Side-chain edits in a minibinder against an AA9 lytic polysaccharide monooxygenase

The target was an AA9 family lytic polysaccharide monooxygenase from Agaricomycetes.

Target sequence: MHIKILALTTAFFAQNVYAHGYVPWLRIDGIKVVPGWNVPTDPYTNPPPARVVRRTPNDSGFVSNPASGDITCSIGNYLPSSAITVSVPAGGKVEFLWNSWPLGHYGPVINYMAKCPGSCSTWKGDTGKPWFKISQETYANGQWAADKLAKNNATWAVTIPKNLASGEYLLRHEITVTGGGSANPSGLAFPGAYSATDPGVLFNPYLGEASNAAYIAPGGPVTSV

Starting minibinder sequence: VLEPAGNATPEEMLEAYQELKARYDELQAEHDAAGEDEREEVREKMEEVQKEAEDYFAAVDDN

The predicted pose of the binder on its target:
Amino acid sequence: MHIKILALTTAFFAQNVYAHGYVPWLRIDGIKVVPGWNVPTDPYTNPPPARVVRRTPNDSGFVSNPASGDITCSIGNYLPSSAITVSVPAGGKVEFLWNSWPLGHYGPVINYMAKCPGSCSTWKGDTGKPWFKISQETYANGQWAADKLAKNNATWAVTIPKNLASGEYLLRHEITVTGGGSANPSGLAFPGAYSATDPGVLFNPYLGEASNAAYIAPGGPVTSV
Amino acid sequence: VLEPAGNATPEEMLEAYQELKARYDELQAEHDAAGEDEREEVREKMEEVQKEAEDYFAAVDDN
């Protein structure tokens, strides 16, 4: 059974810090590399390129304008008319090949899916409550998932659930950067999922092992599929 | 320019990705260091790497 996915990537920041993360490629089943969204180049390409990762705002990697502030960060301004899907078998592997991720930008890695009501190329993912969490890693063995990602050549593997109905799905891949300080970045407007004050968003990762081990990620538990 | 990956082994495809990523990462560093006015030329080179990757992996077949 094969499904079609269109990826959304989000690097969410609890404070106003500079970050340079985007996903220029995906790797399917450990073999085929396909183009994701290349922030330095794709906004300037005419005609718009066909990509399997939805466009993020041009300033998504720059200070003061976090790309990760909105679960549907393409909702208002970036309906992805050039976005395409890629076929993945149910139970198959999708690897997010980030350009980079800085060490010490602590936080969980959380992955969600949503079944598109028709084509994913025309749906922002902002209607109803369609999102279900398929995986997360938080803090384990003295290490945050974001650091694990950074140390693994900026690569994160997600397994697609085996029991999905055929169709087109959005795949949201999120790194939630935790830290003290202001939690009111612009663009933090997840429909019903997160707030700037969520204890999984506004979390201090510097209080030691016991505090980190008790961390609870936003967005509820992983959904059984 | 890499030849299309039609008969490449999984190992060869991984090596091709690693080479393309290394070239892309170097250009990314150049882009970040450049002033806004100079970034257009670097973007053009980055687009060439992206196109090369796209063409290489578009030819991937299972045999």

All structures and effects on binding described here were computed, and none was measured.

The first variant carried F57T, in the binder's second helix, where Phe57 had rested against the target's Lys32 and Val33. It was predicted to bind worse than the starting design and was set aside. The variant could not be placed reliably on the target, so its contacts were uncertain. Threonine was plausibly too small to cover the surface that the ring had occupied.

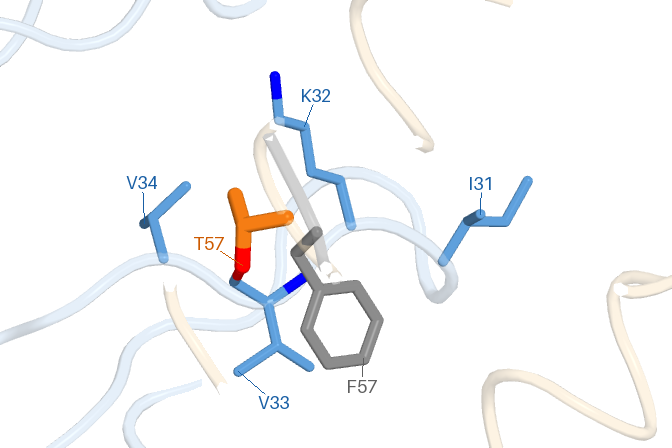
F57T laid onto the earlier design's pose, with the old side chain gray, the new one orange and target residues Ile31, Lys32, Val33 and Val34 blue. These views use one predicted model apiece and draw its polar contacts as dashes; the text goes by what most predictions agree on, which may be fewer bonds.

The edit E47R reversed a charge in the same helix, where Glu47 had touched the target's Thr41 and hydrogen-bonded to Thr45. The result was a large predicted gain, and this variant became the best design so far. Arg47 kept those contacts and added a hydrogen bond to the backbone of the target's Tyr44, while the binder's Gln50 gained one to the target's Arg51. Arginine's length and hydrogen-bond donors probably suited this loop, since a backbone carbonyl offers a partner that glutamate cannot use.

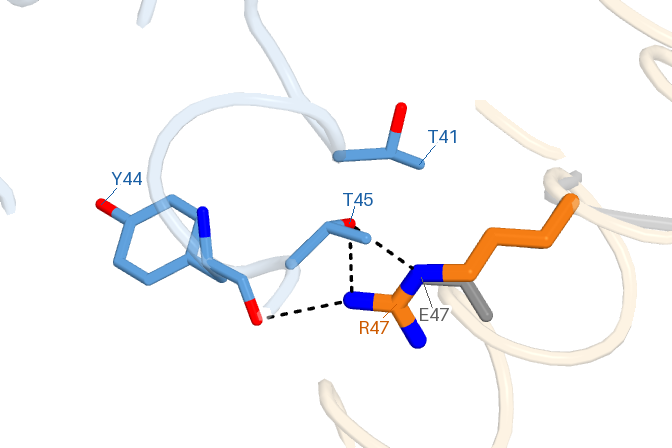
E47R beside the target's Thr41, Tyr44 and Thr45.

Next, L14D and Q50I were made together. The binder's Leu14, in the first helix, had only grazed the target's Arg27, while Gln50, in the second, had lain against the target's Asn38 and hydrogen-bonded to Thr41 and Arg51. The pair was expected to help, and both edits were carried forward. Asp14 formed a salt bridge with Arg27, and Ile50 settled against the target's Pro35 and Asn38. The binder's Tyr24 also gained contact with the target's Pro24 and Trp25, although its Lys21 lost a hydrogen bond to the backbone of the target's Asn99. Either the charge pairing or the nonpolar fit against proline could have been responsible.

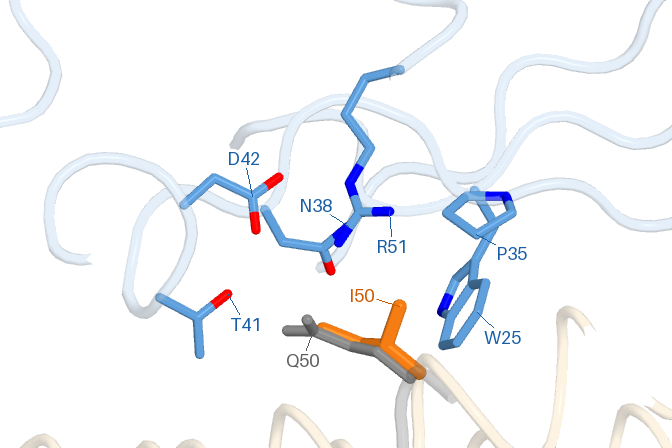
Q50I among the target's Trp25, Pro35, Asn38, Thr41 and Arg51.

In the binder's C-terminal loop, D62G and N63L replaced an aspartate that had formed a salt bridge with the target's Lys32 and an asparagine with no lasting partner. Predicted binding was about the same, and the edits were not kept. Neither new residue engaged the target steadily, which suggested that a salt bridge so near the chain's end contributed little.

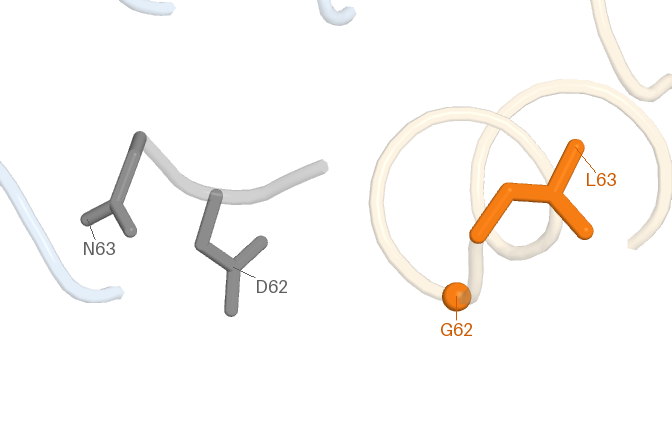
D62G and N63L, with the old binder laid onto the new pose and no target residue near enough to draw.

The edit K21L removed a charge from the first helix, where Lys21 now only brushed the target's Asn99. It was expected to make little difference and was not adopted. Leu21 made marginal contact with the target's Trp25, and the salt bridges from the binder's Asp14 and Glu54 to the target's Arg27 and Arg51 disappeared. Position 21 seemed peripheral, and neither bridge appeared essential.

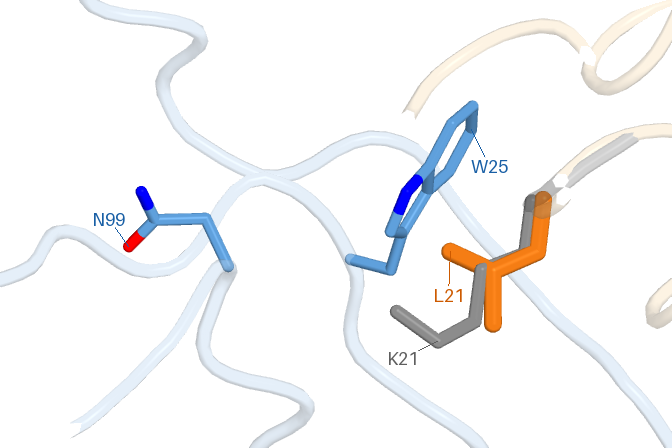
K21L with the target's Trp25 and Asn99.

Another variant combined Y24L and F57W. In the first helix, Tyr24 had hydrogen-bonded to the target's Tyr22 and Asn38 and also leaned on Pro24 and Trp25, while the binder's Phe57 had covered the target's Lys32 and Val33. The prediction was roughly level with the best design so far, which was retained. Leu24 touched only Trp25, whereas Trp57 kept the old ring's contacts and added a hydrogen bond to the backbone of the target's Ile31. A gain at one site may have offset a loss at the other, but neither edit was tested alone.

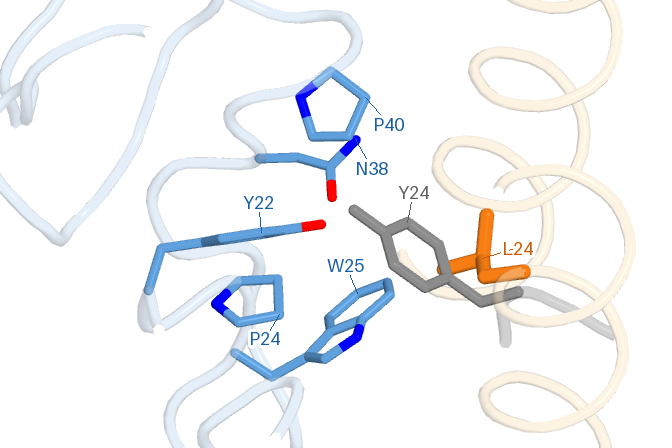
Y24L near the target's Tyr22, Pro24, Trp25 and Asn38.

With I50V, the binder side chain lying against the target's Pro35 and Asn38 was shortened by one carbon. Predicted binding hardly moved, so isoleucine stayed. Val50 still met Pro35 but no longer reached Asn38, suggesting that a compact nonpolar group beside the proline was sufficient.

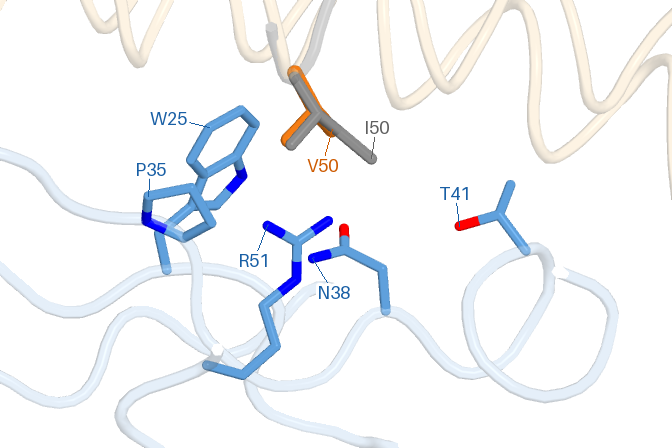
I50V with the target's Trp25, Pro35, Asn38, Thr41 and Arg51.

The edit Y17F removed the hydroxyl from Tyr17, a first-helix residue that had nestled against the target's Trp25, Val33 and Leu97. This variant was a better predicted binder and became the best design so far. Phe17 touched the same strand residues. Elsewhere, the binder's Asp62 gained contact with the target's Ser87, and Asp14 lost its salt bridge to the target's Arg27. The nonpolar patch probably favored a plain ring because a hydroxyl is costly to withdraw from water without a hydrogen-bond partner.

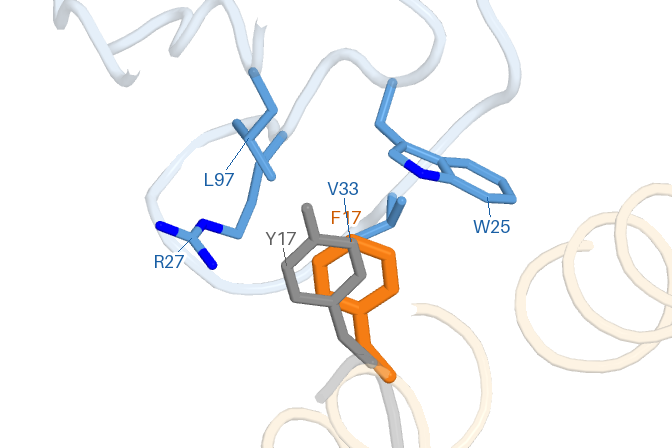
Y17F among the target's Trp25, Arg27, Val33 and Leu97.

In Y24T, threonine replaced the binder tyrosine that had spanned the target's Pro24 and Trp25 and hydrogen-bonded to Tyr22 and Asn38. A predicted loss followed, and the edit was dropped. Thr24 only skimmed Trp25, and the binder's His31 and Arg43 no longer rested on the target's Pro40. Although threonine also carries a hydroxyl, it was probably too short to reach tyrosine's partners.

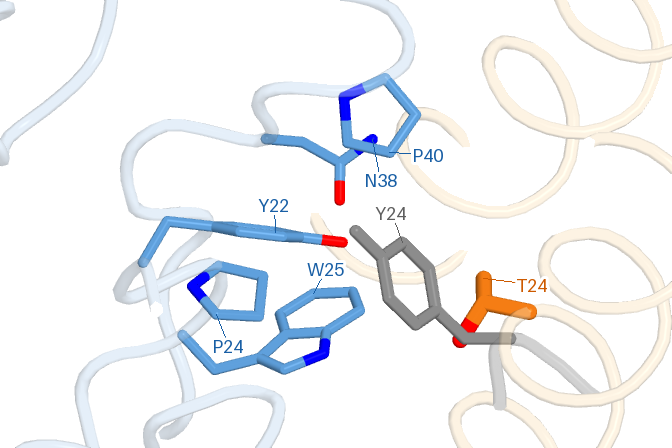
Y24T beside the target's Tyr22, Pro24, Trp25, Asn38 and Pro40.

The edit I50F put an aromatic ring where the binder's Ile50 had met the target's Pro35 and Asn38. It was expected to hurt and was not kept. Phe50 retained those neighbors and also reached the target's Pro24, Trp25 and Arg51, so the wider contact did not itself explain the result. The ring may have crowded the interface, consistent with the binder's Arg43 no longer lying against the target's Pro40.

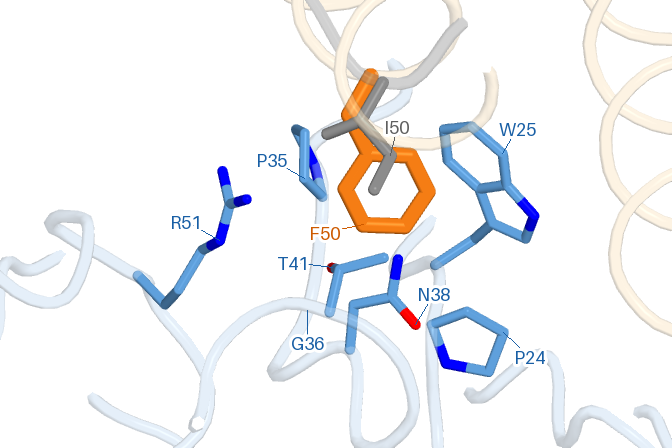
I50F among the target's Pro24, Trp25, Pro35, Asn38 and Arg51.

In the terminal loop, D62Q altered a binder residue that had made a backbone hydrogen bond to the target's His2 and touched Ser87. The variant was predicted to bind about as well, and Asp62 remained. Gln62 had no persistent contact, while the binder's Asp61 formed a salt bridge with the target's Lys32. The tail appeared able to exchange partners at little cost.

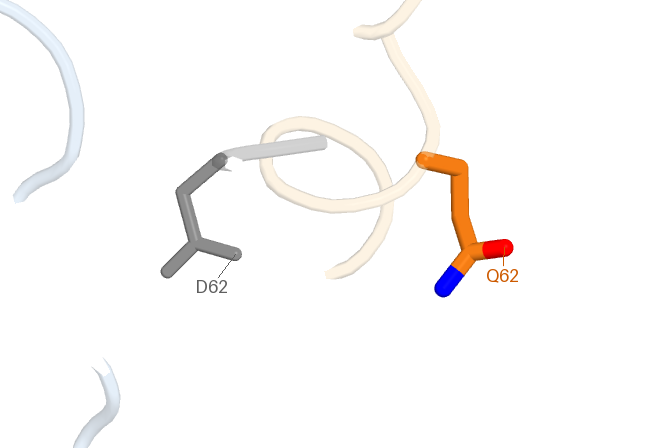
D62Q, with the old binder laid onto the new pose and no target residue close enough to show.

The edits F17A and F57I replaced a ring in each helix. Phe17 had sat against the target's Trp25, Val33 and Leu97, and Phe57 against its Lys32 and Val33. This variant was a far poorer predicted binder, and both phenylalanines were retained. Ala17 reached only Val33, whereas Ile57 still touched Lys32 and Val33. Uncovering Trp25 and Leu97 was a plausible cause, although the smaller, branched residue at position 57 could also have contributed.

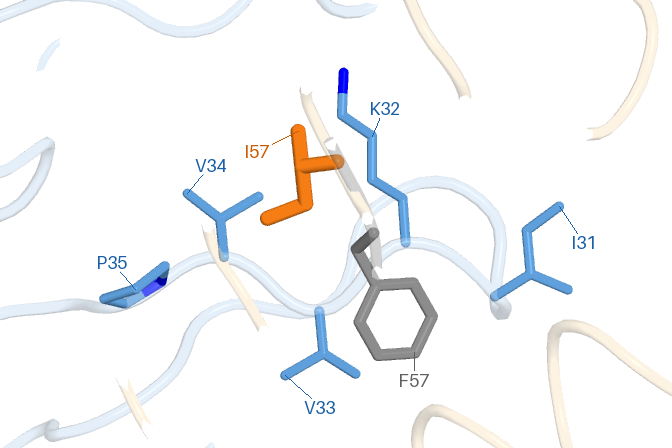
F57I alongside the target's Ile31, Lys32, Val33, Val34 and Pro35.

With Y24K, lysine took the place of the binder's Tyr24, which had hydrogen-bonded to the target's Tyr22 and Asn38 and contacted Pro24 and Trp25. No clear change in binding was predicted, and tyrosine stayed. Lys24 preserved the hydrogen bonds and the contact with Trp25, though the binder's Glu54 lost its salt bridge. Lysine's long carbon chain and terminal donor apparently supplied the reach that threonine had lacked.

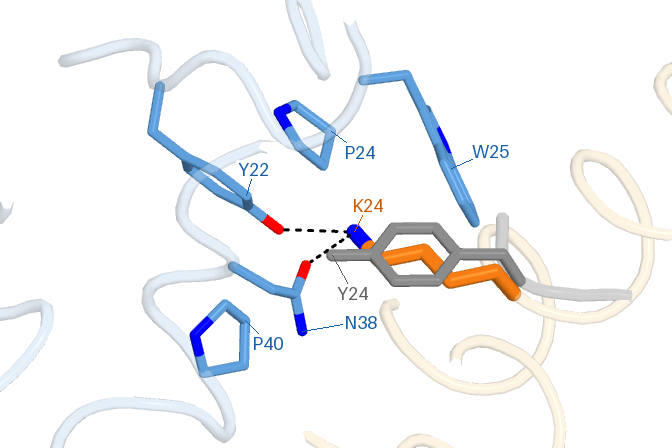
Y24K with the target's Tyr22, Pro24, Trp25 and Asn38.

In the second helix, R43A was paired with E54D. Arg43 had stretched along the target's Pro40, Thr41 and Tyr44 and hydrogen-bonded to the Pro40 backbone, while Glu54 had touched the target's Pro35 and formed a salt bridge with Arg51. The predicted loss was large, and neither edit was kept. Ala43 scarcely reached Pro40 and Thr41, and Asp54 stayed beside Pro35 without the salt bridge. That bridge had vanished in other variants with little effect, which pointed toward the missing arginine, but the two edits were never separated.

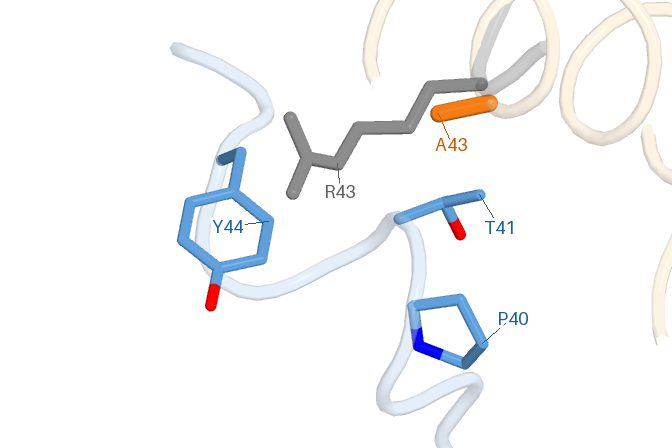
R43A beside the target's Pro40, Thr41 and Tyr44.

The edit V42I enlarged a second-helix residue that had made no sustained contact with the target. It was predicted to be about neutral and was not adopted. Ile42 likewise found no partner, presumably because the position lay outside the interface.

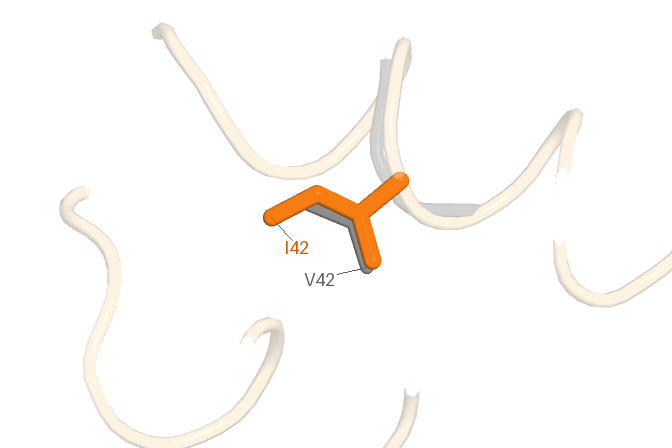
V42I, with no target residue near enough to be drawn.

In F57E, a carboxylate replaced the binder ring that had covered the target's Lys32 and Val33. The variant was predicted to bind worse and was set aside. Glu57 still touched both residues and hydrogen-bonded to the Val33 backbone, but the binder's Val60 and Asp62 lost their contacts with the target. As with threonine, a polar side chain seemed a poor substitute for a broad nonpolar face, even beside a lysine.

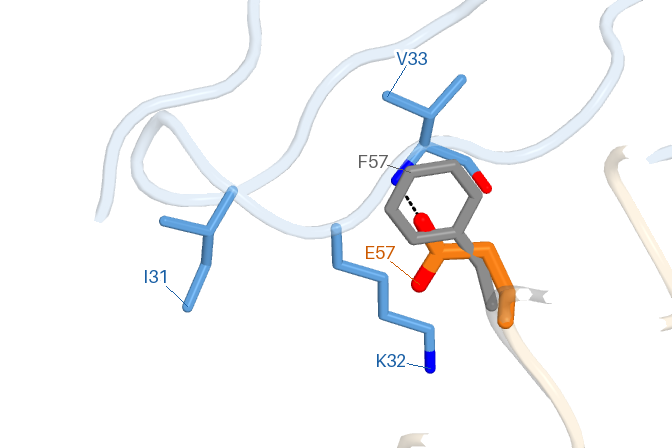
F57E next to the target's Ile31, Lys32 and Val33.

The best design overall carried L14D, Y17F, E47R and Q50I. It was predicted to bind far better than the starting design, and its interface was modelled with confidence.

Final sequence: VLEPAGNATPEEMDEAFQELKARYDELQAEHDAAGEDEREEVREKMREVIKEAEDYFAAVDDN

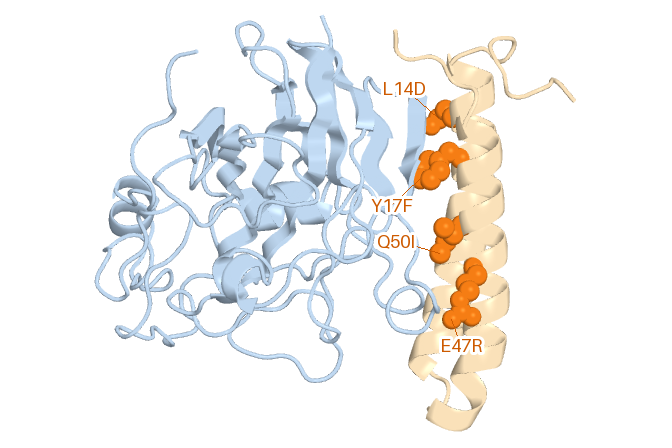
The whole final complex, with the target pale blue, the binder pale orange and the side chains that differ from the start as orange spheres.

Taken together, the predictions favored nonpolar cover for the target's strands. Phenylalanine at binder position 17 suited the target's Trp25, Val33 and Leu97 better than tyrosine did, and an aromatic ring at position 57 suited its Lys32 and Val33. Position 24 appeared best served by a long side chain, tyrosine or lysine, able to touch the target's Trp25 while hydrogen-bonding to Tyr22 and Asn38, although leucine was tolerated in the company of F57W.

Along the target's loop from Pro40 to Thr45, the predictions favored arginines that reached the backbone, clearly at binder position 47 and probably at 43. Position 50 accepted a compact isoleucine or valine against the target's Pro35, while the edits tried at binder positions 21, 42, 62 and 63 mattered little. The changes predicted to be worth avoiding were threonine or glutamate at 57, threonine at 24, a bulky phenylalanine at 50, and the paired trimming of positions 17 and 57 or of 43 and 54.